Substitutions in a minibinder against a phosphoribosylanthranilate isomerase

The target was N-(5'-phosphoribosyl)anthranilate isomerase from a Saprospiraceae bacterium.

Target sequence: MIIKVCGLKDNQNIQDIIGLDIDWIGYNFYKPSSRYISSIPFINKKNHQKIIGVFVNASESTILQKVKNYNLDYIQLHGDESPEFCKNIKESIPLIKVFRVDNLFDFKLTKEYEFCDYFLFDTASTQYGGSGQKFDWSILDELDINVPFLLSGGIGPDDLDDILKFSHPNFKGIDINSKFEVSPGLKDISLLNGFLKQLKNDQNYLSINQQR

Starting binder sequence: MSERMKEVLKRDLSEFGQEQLDVFKELRKQISDKELIQFIYLNFEDAMYDILIDNGLSGIFNESEEEVKALYDYFGMLLGSFLSAFFSGALDN

Folding the sequences together gives this model.
Amino acid sequence: MIIKVCGLKDNQNIQDIIGLDIDWIGYNFYKPSSRYISSIPFINKKNHQKIIGVFVNASESTILQKVKNYNLDYIQLHGDESPEFCKNIKESIPLIKVFRVDNLFDFKLTKEYEFCDYFLFDTASTQYGGSGQKFDWSILDELDINVPFLLSGGIGPDDLDDILKFSHPNFKGIDINSKFEVSPGLKDISLLNGFLKQLKNDQNYLSINQQR
Amino acid sequence: MSERMKEVLKRDLSEFGQEQLDVFKELRKQISDKELIQFIYLNFEDAMYDILIDNGLSGIFNESEEEVKALYDYFGMLLGSFLSAFFSGALDN
């Protein structure tokens, strides 16, 4: 399972997160965000770890400048980027397309983006940000999602059972952020490490039992 | 190159340098001065790009080679001033 930690901006906090059993690191380049990263961090990541740049309706030139300067491995397009824009920029860098899911979301829209390397399904959460609720992941069970995807939106320490029970052929991991913070853009390392250890232990238990 | 552009760059790159000062001081204990100068350059250049965009001034990159050279000459002067102050200890307070 891919573990992505997003909303990182503080140099020491990033270095501490890199020391944990995580796979992807997210930097937010949407300037209105309280989690916006304004300077290039000095870090020593592990070889398997990937750096993800998050953008909202940014120009291609801005995206490519940040790719170069921050050594991004993927870009995550979290806005209203058209299939054509996504197709063009994928020529330059691997691409994650985000869909903001609510009860009215039309999953047929994802068909136009199947060339992307990953999808990310986020709760449509600016309207629900104070609620802290996830969308009902079971709606994905009936959908023909042909692209590897991550689940995002309000995932916290108490969601371990939901994560372990969720099953889809293309489900590859989770994106975690605000529920693991001391404050916006500053992750609680002890809380996160405890969650990761429990997730890993319970995955090993389930894997052993399924082999039978 | 306009006087407004010079004023914006001088003001906002100075503010950027002050915001990053503790990070640069800590890194100086860990990496060579050559590596640190390269890191500071990259940060200041990235910040310059953002400052120009945020102020509606990024059109300078579509101007003549002479205008772009003038931009980088001025940037180099501002960065050089910061580096001189940083490595001389003037910013240690």

All structures, and all judgments of whether binding rose, fell or held steady, were computed rather than measured.

The first variant changed binder phenylalanine 39 to isoleucine and leucine 42 to methionine, both in helix 2. Phe39 had rested against the target's Ile40, Pro41 and Phe42, a hydrophobic stretch of loop, while Leu42 only grazed Ile40. Computed binding went down sharply, and no reliable complex emerged. A short, branched isoleucine may not span that stretch as a ring does.

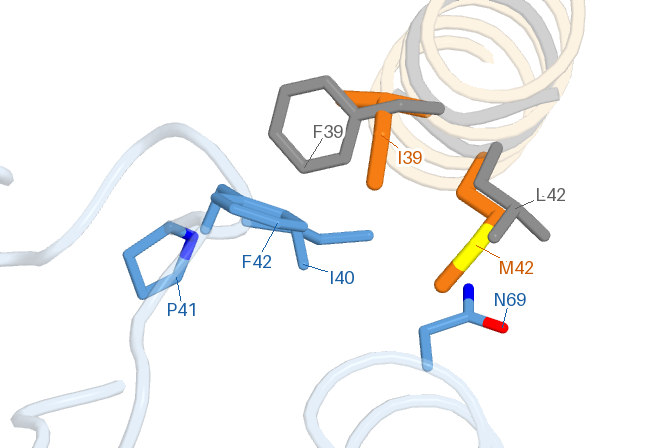
Phenylalanine 39 to isoleucine and leucine 42 to methionine near target Ile40, Pro41 and Phe42, with old side chains gray, new ones orange and target residues blue. Each close-up shows one of several predicted models, with close polar atoms joined by dashes; some don't hold up in repeat predictions, and the text doesn't count them.

Also in helix 2, asparagine 43 went to serine and aspartate 50 to arginine. Asn43 had hydrogen-bonded to the backbone of target Ile40, and Asp50 had formed a salt bridge with target Lys66. The pair was predicted to be strongly deleterious, leaving the binder's placement uncertain. Serine might fall short of the backbone, and arginine would bring positive charge toward a lysine.

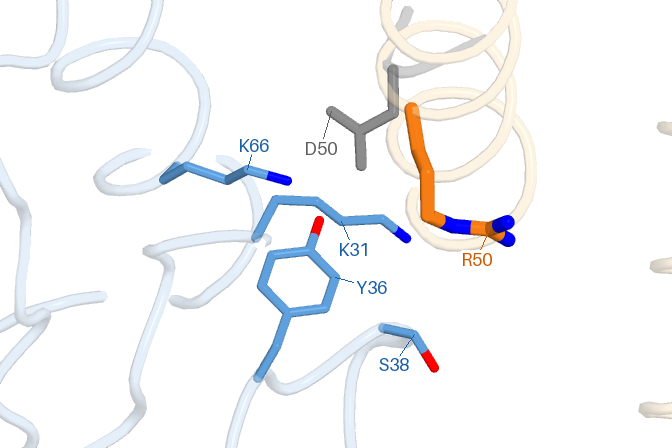
Aspartate 50 to arginine, with target Lys31, Tyr36 and Lys66.

Phenylalanine 39 to lysine was combined with aspartate 46 to glutamate. Asp46 had touched target Ile40 and made polar bonds to Lys66 and Asn69 on a target helix. The modelled interface deteriorated badly, with no dependable geometry to inspect. Charge probably suited the hydrophobic loop poorly, and the longer acid may have overshot its partners.

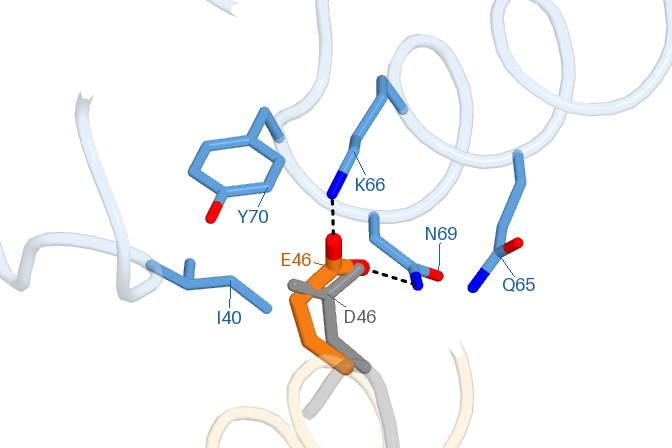
Aspartate 46 to glutamate, with target Ile40, Lys66 and Asn69.

Next came glutamine 20 to asparagine in helix 1 and tyrosine 49 to glutamine in helix 2. Gln20 had hydrogen-bonded to target Ser39, and Tyr49 had lain against target Gln65. The modelled interface improved, and this variant became the template for further substitutions. Asn20 kept the bond to Ser39, while Gln49 still touched Gln65 and gained a hydrogen bond to target Asn69. Binder Asp46 and Asp50 also bonded to Gln65, although Asp54 packed less against target Lys31. A slimmer amide at 49 may have let the polar faces meet more closely, but its effect was not isolated.

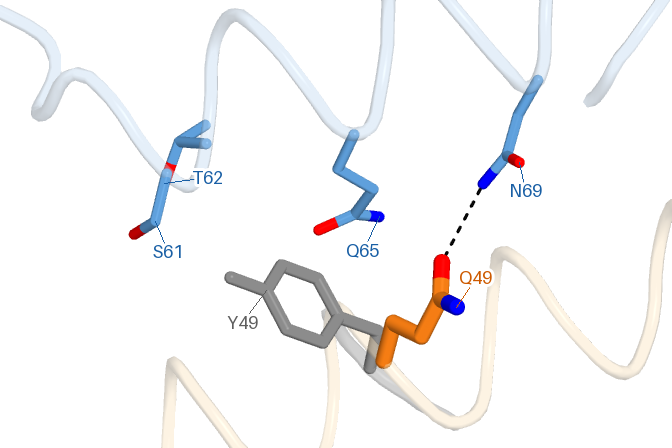
Tyrosine 49 to glutamine, with target Gln65 and Asn69.

On that template, leucine 42 went to isoleucine and aspartate 46 to phenylalanine. Leu42 was peripheral, whereas Asp46 bonded to target Gln65, Lys66 and Asn69. These substitutions were predicted to destabilize the complex severely, and no credible arrangement was found. A phenyl ring could supply neither the charge nor the side-chain hydrogen bonds of aspartate, making it the likelier cause.

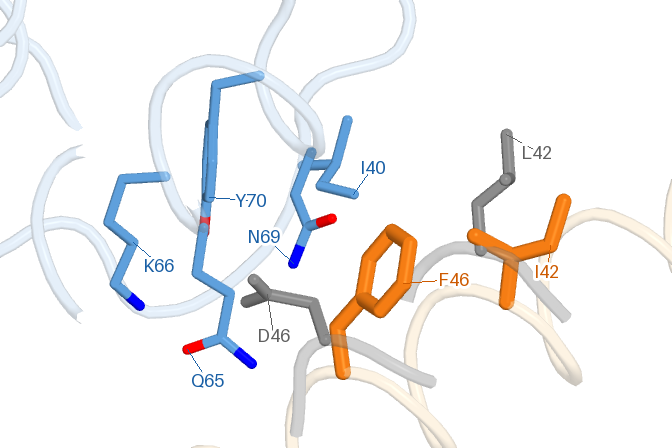
Aspartate 46 to phenylalanine and leucine 42 to isoleucine, with target Ile40, Gln65, Lys66 and Asn69.

Asparagine 20 to tyrosine and aspartate 50 to glutamate altered the binder's hydrogen-bond partners for target Ser39 and Gln65, respectively. The variant was expected to reduce affinity greatly. Tyr20 leaned on Ser39 and bonded to target Ser38 instead. Glu50 formed salt bridges with target Lys31 and Lys66, but neither it nor binder Asp46 bonded to Gln65 any longer. The longer side chains apparently disturbed a fit that an added salt bridge could not restore.

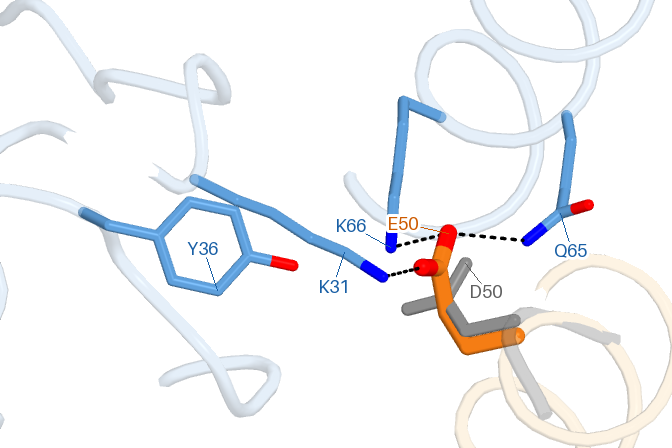
Aspartate 50 to glutamate, with target Lys31, Gln65 and Lys66.

Another variant changed isoleucine 31 to leucine, in a binder loop, and phenylalanine 39 to leucine. Both original residues had touched target Phe42. Computed binding went down. Leu31 kept that contact, but Leu39 reached only target Ile40, and binder Phe16 and Leu27 lost their hold on target Ser39 and Phe42, respectively. Thinner coverage of the loop may have loosened helix 1 too.

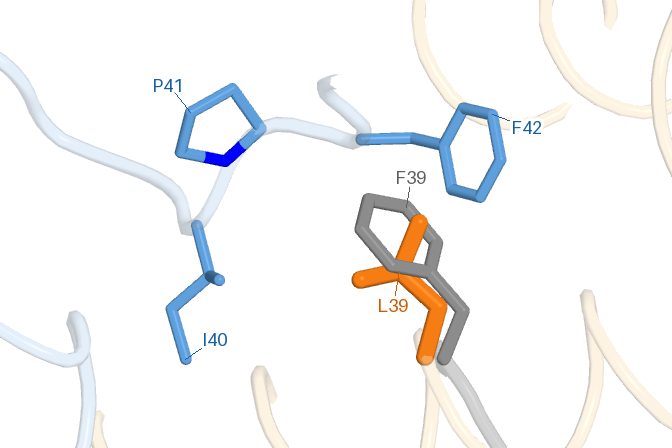
Phenylalanine 39 to leucine, with target Ile40, Pro41 and Phe42.

Phenylalanine 39 to methionine was paired with aspartate 54 to threonine, at the helix 2 position that formed a salt bridge with target Lys31. The result was predicted to be deleterious. Met39 reached target Ile40 and Phe42 but missed Pro41, Thr54 found no lasting partner, and binder Phe16 and Asn20 left target Ser39. Either the missing ring or the missing charge could have been responsible.

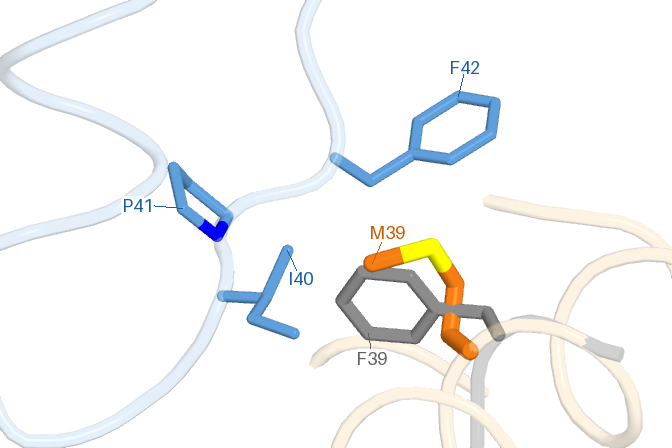
Phenylalanine 39 to methionine, with target Ile40, Pro41 and Phe42.

Phenylalanine 16 to histidine and glutamine 49 to phenylalanine followed. Phe16, in helix 1, had packed against target Ser39, and Gln49 had engaged target Gln65 and Asn69. The modelled interface deteriorated so far that the binder could not be placed reliably. Phe49 could not hydrogen-bond to Asn69, but the starting tyrosine had managed without that bond, so the more polar His16 may have contributed as well.

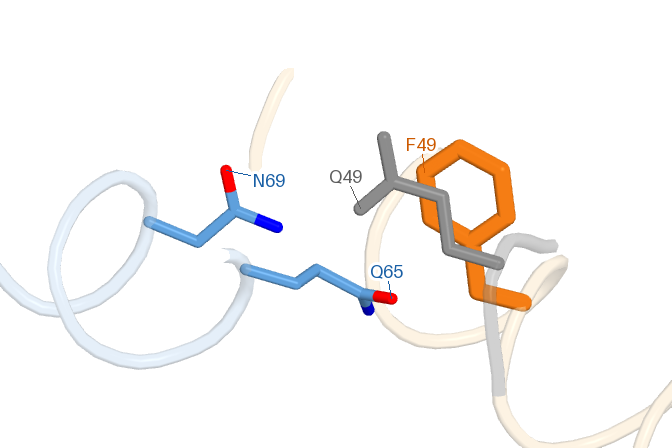
Glutamine 49 to phenylalanine, with target Gln65 and Asn69.

In helix 2, aspartate 46 went to arginine and isoleucine 53 to serine. Asp46 sat amid target Gln65, Lys66 and Asn69, while Ile53 just brushed target Thr62 and Gln65. A large loss of affinity was predicted, without a trustworthy structure. Arginine probably crowded the polar cluster and repelled Lys66.

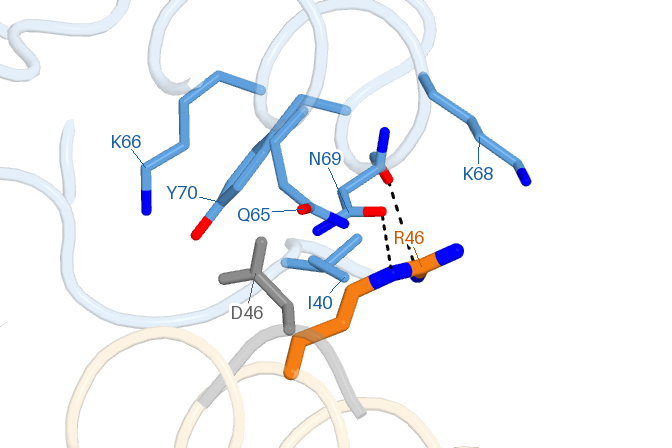
Aspartate 46 to arginine, with target Gln65, Lys66 and Asn69.

Leucine 42 to aspartate, at the fringe of target Ile40, accompanied glutamine 49 to isoleucine, beside target Gln65 and Asn69. Together they were predicted to destabilize the complex. Asp42 remained marginal, and Ile49 touched Gln65 without bonding to Asn69. Losing that bond plausibly mattered, as might placing an acid near a hydrophobic side chain.

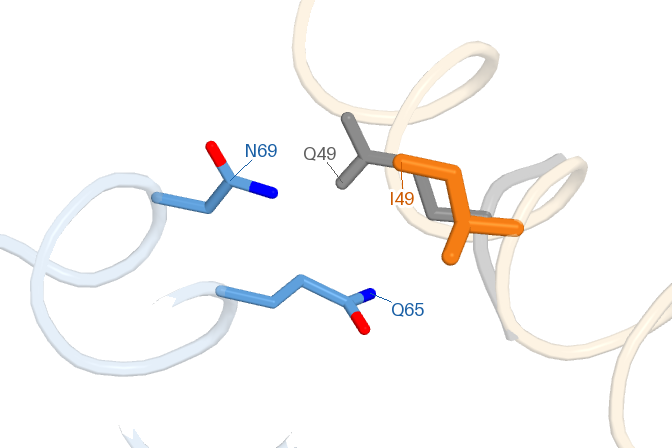
Glutamine 49 to isoleucine, with target Gln65 and Asn69.

Isoleucine 31 to leucine was tried again, now with aspartate 54 to valine. The old residues had contacted target Phe42 and Lys31, respectively. Computed binding fell. Leu31 still met Phe42, whereas Val54 made no persistent contact. The lost salt bridge was the clearer explanation, though a cost from Leu31 could not be excluded.

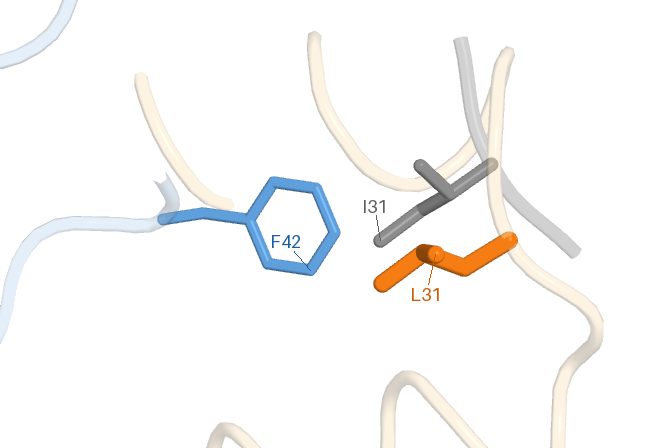
Isoleucine 31 to leucine, with target Phe42.

Leucine 27 to valine, in helix 1, came with isoleucine 53 to glutamate. Leu27 had packed against target Phe42, and Ile53 had lain at the rim near target Thr62 and Gln65. This variant was expected to enhance affinity and became the template. Val27 retained Phe42, and Glu53 had no consistent partner, so the contacts did not explain the gain. Extra negative charge may have suited this lysine-bearing face of the target.

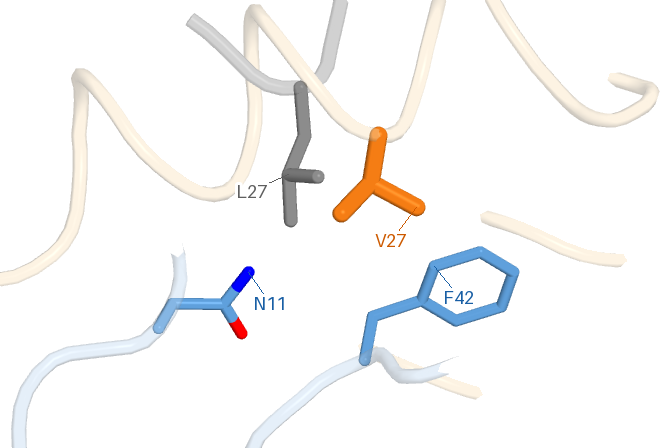
Leucine 27 to valine, with target Asn11 and Phe42.

Helix 1 then received phenylalanine 16 to tyrosine and valine 27 to isoleucine, at positions touching target Ser39 and Phe42, respectively. The combination was predicted to be highly deleterious. Tyr16 hydrogen-bonded to the backbone of target Ser38, and Ile27 met target Asn11 instead of Phe42. Binder Asn43 now touched Ser39, but Asn20 lost its bond there and Phe39 left target Pro41. These small additions seemed to have shifted the binder along the loop.

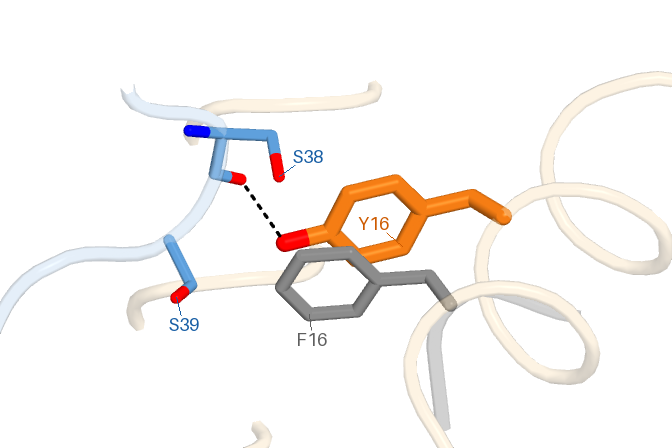
Phenylalanine 16 to tyrosine, with target Ser38 and Ser39.

Valine 27 to glutamate and phenylalanine 39 to valine replaced binder residues that both touched target Phe42. Computed binding dropped steeply. Glu27 hydrogen-bonded to target Asn11, and Val39 kept only Phe42. Binder Phe16 and Asn20 came away from target Ser39, which Asn43 touched instead. The new polar bond probably could not repay the lost hydrophobic packing.

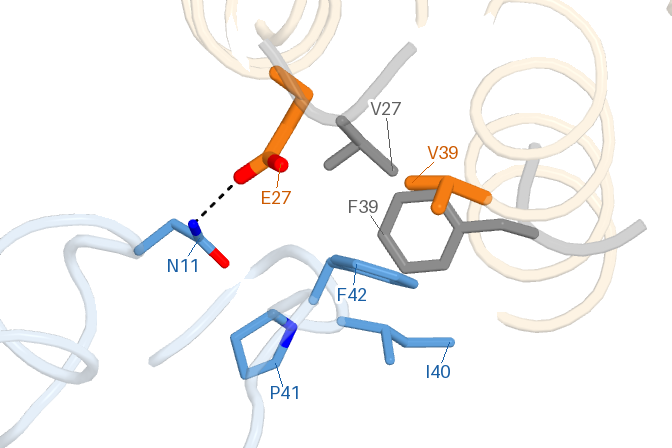
Phenylalanine 39 to valine and valine 27 to glutamate, with target Asn11, Ile40, Pro41 and Phe42.

Aspartate 46 to glutamate and aspartate 50 to histidine changed the acids that shared target Gln65 and Lys66. The modelled interface deteriorated markedly. Glu46 kept Lys66 but turned to target Tyr70, and His50 engaged target Tyr36. Binder Gln30 and Glu53 picked up target Asn44 and Lys31, respectively, while Asn20 and Gln49 lost their partners. The binder appeared to have slid, trading its polar network for a less favorable one.

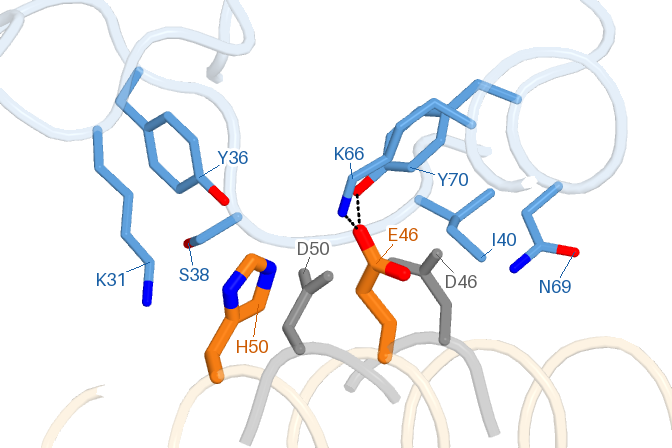
Aspartate 46 to glutamate and aspartate 50 to histidine, with target Tyr36, Lys66 and Tyr70.

Valine 23 to leucine, in helix 1, was combined with glycine 56 to asparagine, in a binder loop. Val23 had touched target Asn11, and Gly56 had no regular target contact. The substitutions were predicted to stabilize the complex and were kept. Leu23 still met Asn11, and Asn56 gained no partner. Leucine may have filled the space better or favored the helix, but the contacts alone gave no reason.

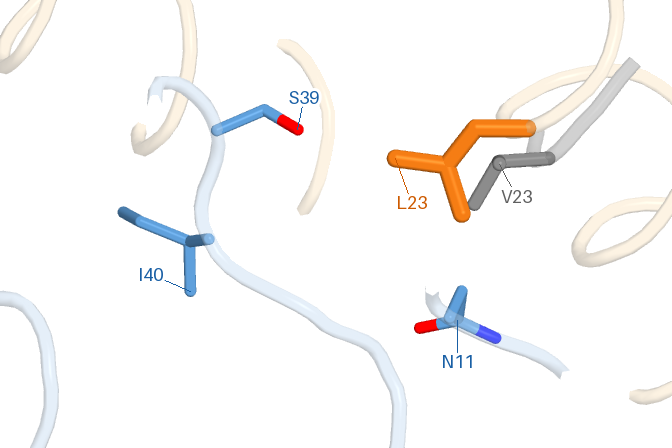
Valine 23 to leucine, with target Asn11, Ser39 and Ile40.

That variant was the best overall. It carried Asn20, Leu23, Val27, Gln49, Glu53 and Asn56, had a confidently modelled interface, and was predicted to bind far better than the starting design.

Final binder sequence: MSERMKEVLKRDLSEFGQENLDLFKEVRKQISDKELIQFIYLNFEDAMQDILEDNNLSGIFNESEEEVKALYDYFGMLLGSFLSAFFSGALDN

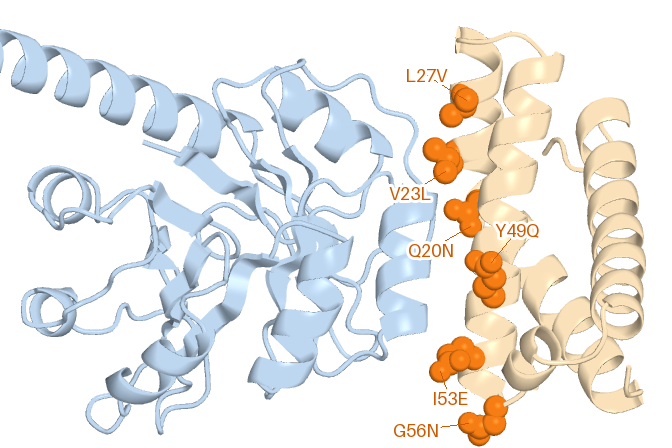
The final complex, with the target pale blue, the binder pale orange and side chains that differ from the start as orange spheres.

Because substitutions always came in pairs, preferences at single positions remained inferences. On the target's Ile40, Pro41 and Phe42, the predictions favored hydrophobic cover from binder Phe39, supported by Val27, Gln30 and Ile31 around Phe42. Every variant that replaced Phe39 fared worse. They also favored short amides at binder 43 and 20, bonding to the target's Ile40 backbone and Ser39, with Phe16 against Ser39 and Leu23 against target Asn11.

Opposite the target's Gln65, Lys66 and Asn69, the predictions favored aspartates at binder 46 and 50 and glutamine at 49, with Asp54 pairing with target Lys31. They disfavored variants with longer, aromatic or positive residues at 46 and 50, hydrophobic ones at 49, an uncharged one at 54, or more polar rings at 16. New hydrogen bonds and salt bridges brought no predicted benefit when they came at the expense of this fit.